Editing a nanobody against a DUF4102 domain-containing protein

The starting design was a 125-residue nanobody that the modeling could not place reliably on its target, a DUF4102 domain-containing protein from Gammaproteobacteria. All structures and outcomes here were computed rather than measured, so read each effect on binding as a prediction.

Target sequence: MSGTYTLKADPLKHRDEDTGYRIGWKYKYKFERGALDGEMTYGEARKKAAELQAKEPEKVFFPEIIRE

Starting nanobody: EVQLVESGGGLVQPGGSLRLSCAASGFPFDVYSMSWVRQAPGKGLEWIGRITYSGTTDYNPSLKSLVTISRDNSKNTLYLQMNSLRAEDTATYYCARDGGTIGGSRDPLKRLDYWGQGTTVTVSS

Here is the predicted structure of the unmutated complex.
């Protein structure tokens, strides 16, 4: 009897290959937020957000799920 | 630092064509949408259109037949092709970085966070 299954990814964790993400942003010291255009994987959004964070320190960049 | 430098403006006759360029530096050009905006002498800003990082375009409906926006991500350059130019197309043309969707606003000009100095186009016989 086989009771072994491949473990599912934790549903609260984001995998780099998960689709449907964009790069969100907010200003650190100003009441304003937004998101860049486009759709990408979580991994792409994470890497590009880190690049942006290094170049634009007045904002915070982060992956976010596209909702709509 | 974010820099946007427009070029290619000048004097052109009615019915003529012109291609403007915008050289971008200081930011990851390949993840930003970009826009062109113009301002005729004594007039307000008029949004021309936008191109996403992947090449999808969205145009001001009143200008759609006259313009084509393109980009070359390998050269960090944005382009505006204008055809069949008329005297009313005389304006300063700006490229601008599009910061993306901003909550609560649908004004395409309010999405723009960095602007070039502009290049002047004069259409005159």
């Amino acid at each position: 009897m086989s009771g072994t299954y491949t473990l599912k990814a934790d549903p609260l964790k984001h995998r780099d290959e998960d689709t449907g993400y964009r790069i969100g942003w907010k200003y650190k010291y100003k009441f304003e937020r937004g998101a860049l255009d486009g759709e990408m994987t979580y991994g792409e959004a994470r890497k590009k957000a880190a690049e942006l964070q290094a170049k634009e320190p007045e904002k915070v960049f982060f992956p976010e799920i596209i909702r709509e | 630092e974010v820099q946007l430098v427009e070029s290619g403006g000048g004097l052109v006759q009615p019915g003529g064509s012109l291609r403007l360029s915008c050289a971008a530096s200081g930011f990851p050009f390949d993840v930003y949408s970009m826009s062109w905006v113009r301002q005729a002498p004594g007039k307000g800003l008029e949004w021309i259109g936008r191109i996403t990082y992947s090449g999808t375009t969205d145009y001001n409906p009143s200008l759609k037949s006259l313009v084509t926006i393109s980009r070359d991500n390998s050269k960090n350059t944005l382009y505006l092709q204008m055809n069949s130019l008329r005297a009313e197309d005389t304006a300063t043309y700006y490229c601008a970085r599009d910061g993306g969707t901003i909550g609560g606003s649908r004004d395409p000009l309010k999405r723009l966070d960095y602007w070039g100095q502009g290049t002047t186009v004069t259409v005159s016989s």

Residues are numbered sequentially along each chain, without an antibody numbering scheme. Each candidate was made by editing the incumbent, the best design up to that point. CDR1, CDR2 and CDR3 are the binder's variable loops.

The binder bearing G26W was predicted to perform about like the incumbent. This edit replaced a flexible CDR1 glycine with the largest aromatic side chain. Tryptophan can bury a broad surface when it finds a matching patch, but neither version settled into a dependable pose, and Gly26 stayed.

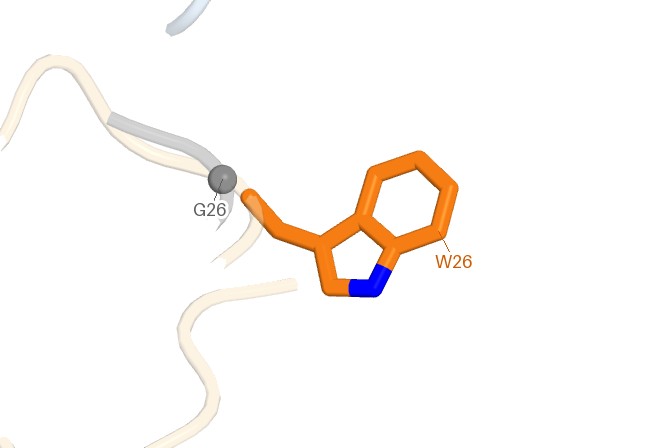
G26W is shown with the old side chain in gray and the new one in orange, while target residues, blue in the close-ups, are too distant to be drawn here. Throughout, dashed lines are the polar contacts of just the one model drawn; the discussion ignores those that don't recur across predictions.

Swapped into the incumbent, S33A made little difference to predicted binding. It removed a hydroxyl from CDR1, giving up a possible hydrogen bond while keeping the side chain small. The binder's placement was uncertain with either residue, so there were no contacts to compare, and the edit was dropped.

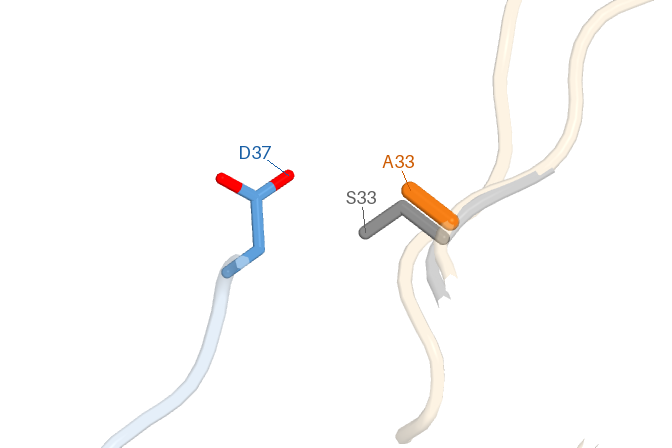
The binder's S33A edit is shown with target Asp37.

After Y32K, the binder was predicted to bind more loosely. An aromatic ring in CDR1 had given way to a flexible, positively charged chain. Either the lost nonpolar surface or the added charge could have been responsible, but without a reliable pose the contacts offered no explanation. Tyr32 was retained.

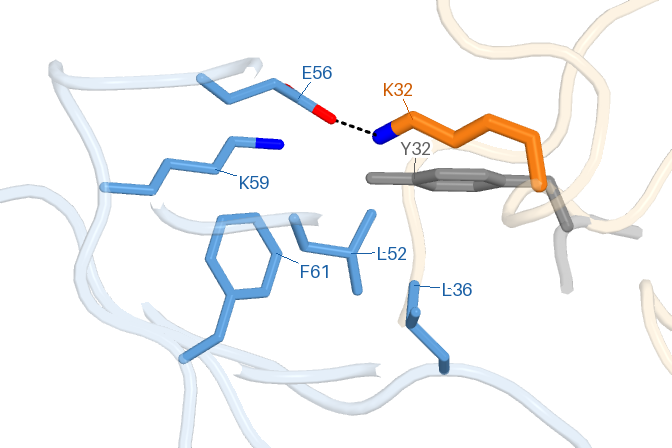
Y32K is shown with target Leu36, Leu52, Glu56, Lys59 and Phe61.

Following T101Y, the binder was expected to hold the target about as tightly as the incumbent did. Tyrosine kept a hydroxyl at this CDR3 position but carried it much farther out, on a ring. The complex remained poorly defined, and the candidate was set aside.

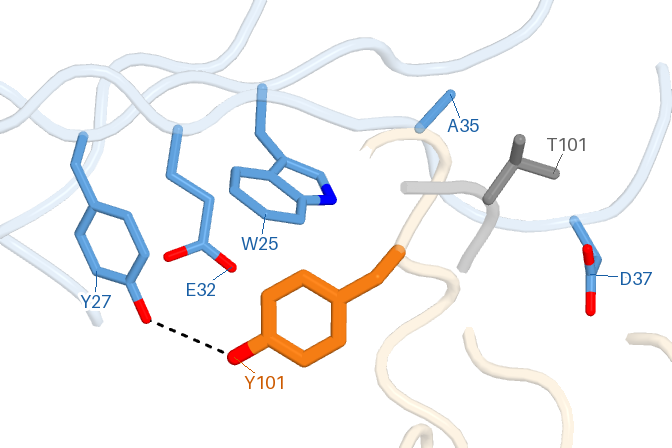
T101Y is shown with target Trp25, Tyr27, Glu32, Ala35 and Asp37.

The candidate carrying I102T roughly matched the incumbent in the predictions. Threonine branches near the backbone as isoleucine does, but it is smaller and more polar. Making this part of CDR3 less hydrophobic left the binder still without a clear docking position, so Ile102 stayed.

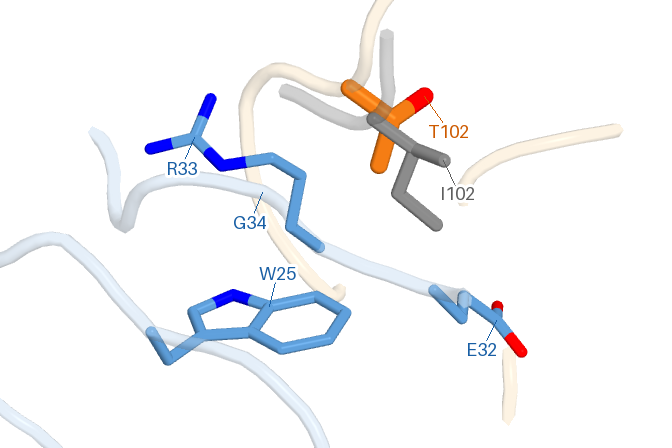
I102T is shown with target Trp25, Glu32, Arg33 and Gly34.

Introduced into the incumbent, R50L left computed binding essentially unchanged. It traded a long, positive CDR2 side chain for a shorter hydrophobic one, and neither version could be placed with confidence. Arg50 was kept. A tie between two unplaced designs says little about what a residue might do in a formed interface.

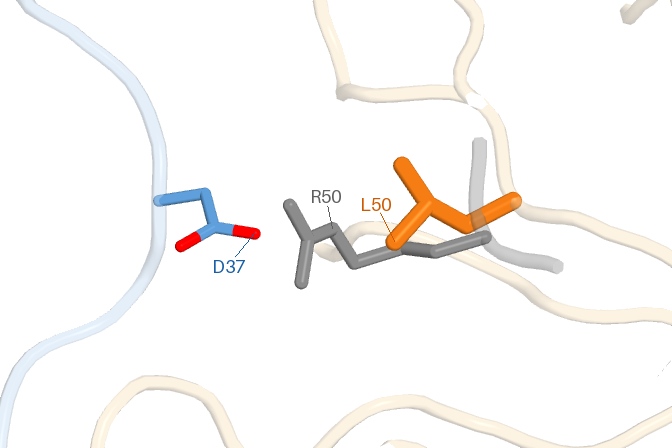
R50L is shown with target Asp37.

After T101M, the binder was predicted to bind much as before. Methionine offered CDR3 a pliable nonpolar chain that can mold to an uneven surface. Like tyrosine at the same position, it produced no trustworthy pose, and Thr101 remained.

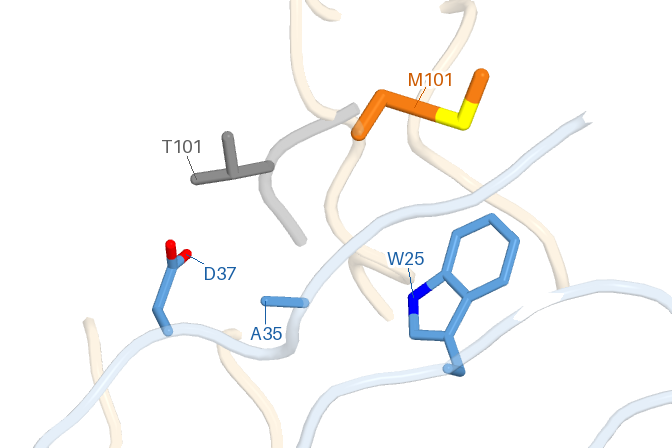
T101M is shown with target Trp25, Ala35 and Asp37.

Following Y32L, expected binding stayed near the incumbent's level, and the pose was still unresolved. Leucine was thus tolerated at a CDR1 position where lysine had done harm. Both remove the ring, which suggested that lysine's charge or weaker hydrophobic character had mattered more than the loss of aromaticity. The starting design remained the incumbent.

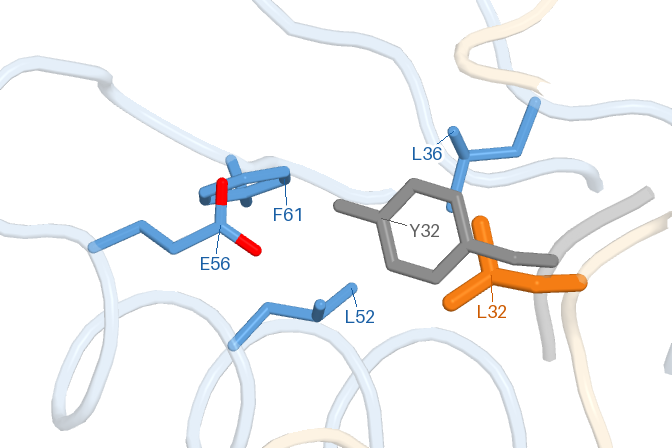
Y32L is shown with target Leu36, Leu52, Glu56 and Phe61.

The binder bearing P28I was predicted to outperform the incumbent by a wide margin. With proline at this CDR1 position there had been no dependable pose. Now there was one, with the binder's Ile28 resting against Glu51, Leu52 and Lys55 on a target helix.

Leucine is a natural partner for isoleucine, and glutamate and lysine both have nonpolar stems beneath their charged tips, so even this charged stretch of helix offered hydrophobic surface. Ile28 plausibly anchored CDR1 there. Removing proline's restraint on the backbone may also have helped, and this edit could not separate the two effects. The P28I design became the incumbent.

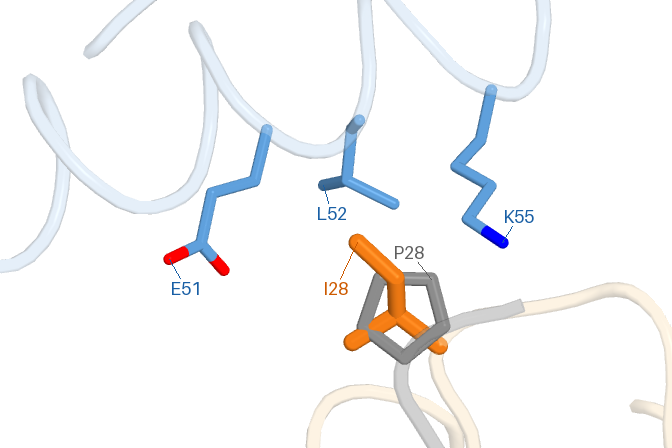
P28I is shown with target Glu51, Leu52 and Lys55.

Swapped into the new incumbent, G100A severely impaired predicted binding. Gly100 in the binder's CDR3 had been hydrogen bonded, backbone to backbone, with Ala35 on a target strand, and with alanine the defined pose disappeared. Backbone pairing draws two chains close together, so even a methyl group may have been too much, or the loop may have needed a bend that glycine adopts more easily. Gly100 was kept.

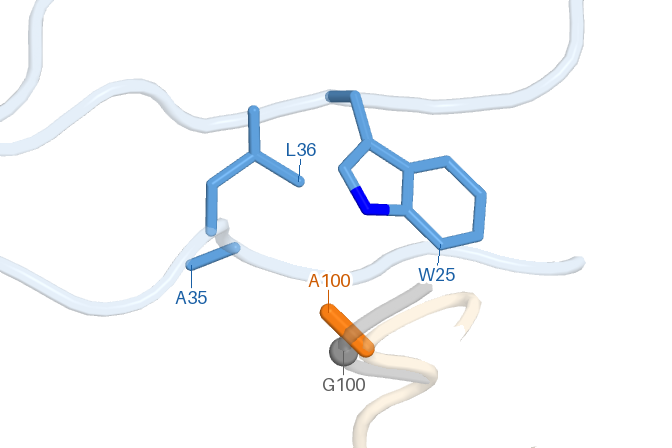
G100A is shown with target Trp25, Ala35 and Leu36.

After S33F, the binder was predicted to bind far more loosely. Its Ser33 had made a hydrogen bond to Asp37 in a target loop, whereas the phenylalanine version could not be placed reliably. The edit probably both removed that bond and crowded a charged group with a bulky nonpolar ring. The earlier tie with alanine could not distinguish these causes, because that design had no settled interface to lose. Ser33 stayed.

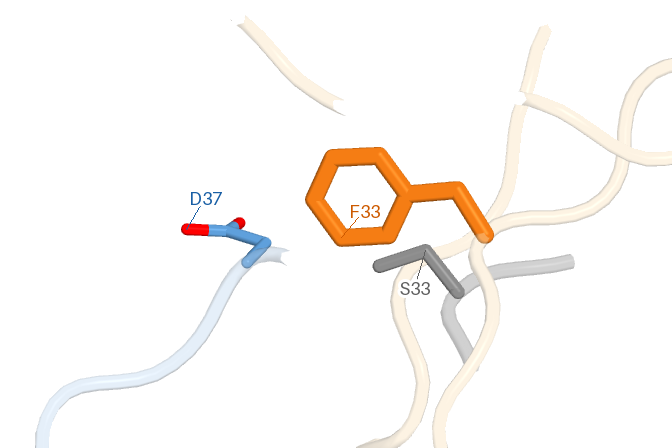
S33F is shown with target Asp37.

Following G99Y, the binder was expected to hold the target much less tightly. The backbone of Gly99 in CDR3 had formed a hydrogen bond with Trp25 on a target strand, and with tyrosine the complex lost its clear arrangement. One reading was that a large, rigid ring did not fit at this point in the interface. The incumbent stood.

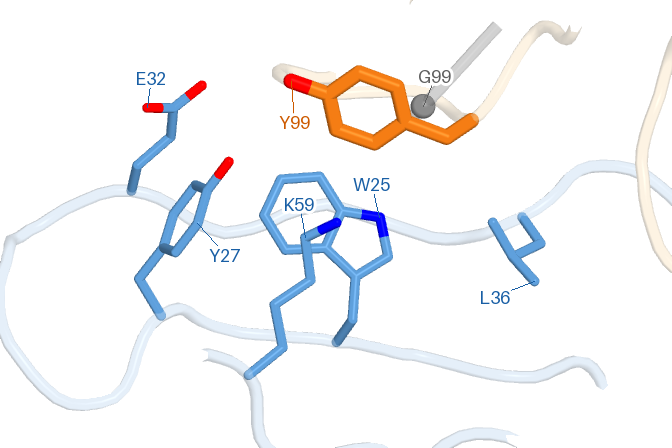
G99Y is shown with target Trp25, Tyr27, Glu32, Leu36 and Lys59.

The candidate carrying G99F fell far short of the incumbent in the predictions. Again the pose that had linked the binder's Gly99 to target Trp25 gave way to an uncertain one. Phenylalanine is tyrosine without the hydroxyl, so the shared ring looked the likelier cause of both losses. This edit was also discarded.

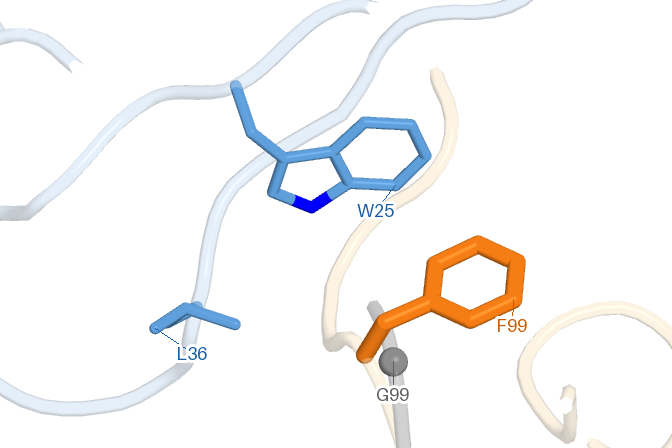
G99F is shown with target Trp25 and Leu36.

Introduced into the incumbent, G103E boosted predicted binding. Gly103 in CDR3 had made no consistent contact with the target. Glu103 formed a salt bridge with target Arg33, lay against that residue and joined it through a hydrogen bond between their backbones.

Glutamate suits an arginine on a strand because the charges attract while the stems can pack together. The new backbone bond suggested that the edit also helped seat this stretch of CDR3 along the strand. G103E was carried forward with P28I.

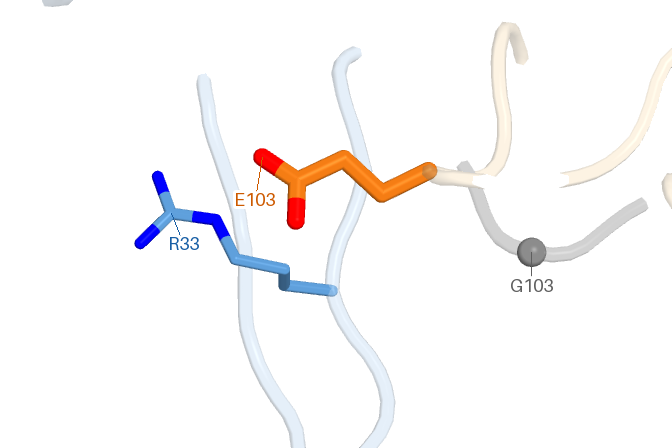
G103E is shown with target Arg33, with the old binder laid onto the new pose.

After G99L, the binder was predicted to bind more tightly. Leu99 preserved the backbone hydrogen bond that glycine had made to target Trp25 and added packing against that tryptophan, whose broad ring is a good partner for an aliphatic side chain.

Position 99 therefore did not require glycine. Leucine, smaller and more adaptable than tyrosine or phenylalanine, may have fitted where their rings could not. However, it was tested with Glu103 present and the aromatics were not, so a better seated CDR3 could also have contributed to the difference. G99L joined the incumbent.

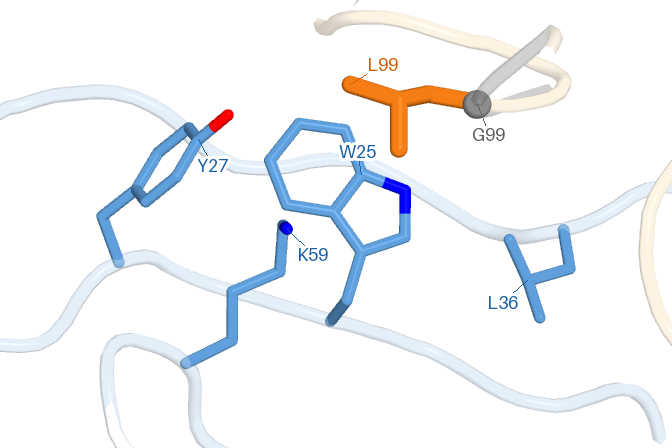
G99L is shown with target Trp25, Tyr27, Leu36 and Lys59.

Following D113I, the binder was expected to bind far less tightly. Asp113, near the end of CDR3, had formed a salt bridge with target Lys59, whereas isoleucine only grazed target Tyr27. A hydrogen bond from the binder's Thr101 to the backbone of target Ala35 was lost as well. That distant loss suggested that the aspartate helped position the loop besides pairing with a charge. Asp113 was retained.

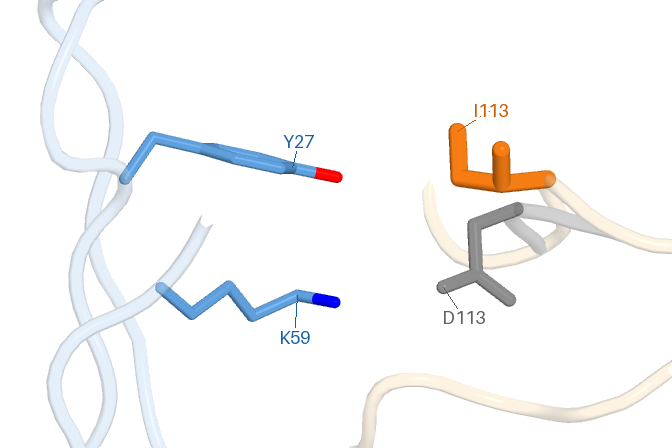
D113I is shown with target Tyr27 and Lys59.

The best design overall was P28I/G99L/G103E. It was predicted to bind far better than the starting nanobody, and its interface was modeled with confidence.

Final nanobody: EVQLVESGGGLVQPGGSLRLSCAASGFIFDVYSMSWVRQAPGKGLEWIGRITYSGTTDYNPSLKSLVTISRDNSKNTLYLQMNSLRAEDTATYYCARDLGTIEGSRDPLKRLDYWGQGTTVTVSS

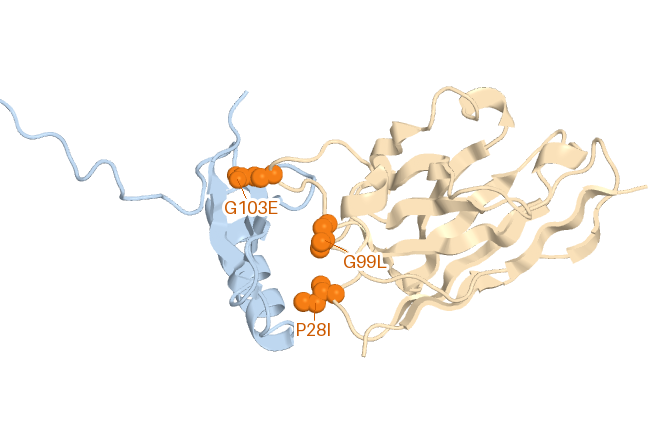
The whole final complex is shown with the target in pale blue, the binder in pale orange and the side chains that differ from the start as orange spheres.

Against this target, the predictions favored a binder that covered the helix with hydrophobic CDR1 side chains and laid CDR3 along the strands. On the helix, that meant isoleucine at binder position 28 against target Glu51, Leu52 and Lys55. The binder's Val31 and Tyr32 also met Leu52, and Tyr32 hydrogen bonded to target Glu56. Along the strands, it meant an aliphatic leucine at binder position 99 against target Trp25, glycine at 100, and backbone pairing with target Ala35 and Arg33.

The predictions also favored acidic side chains at binder positions 103 and 113, facing target Arg33 and Lys59, and a small hydrogen bond donor at 33, facing target Asp37. The binder's Arg50 and Arg97 formed salt bridges with target Asp37 and Glu56, respectively, though neither was tested in the settled interface. The changes to avoid, by these predictions, were aromatic rings at binder positions 33 and 99, even a methyl group at 100, a hydrophobic replacement for Asp113 and, on weaker evidence, lysine at 32.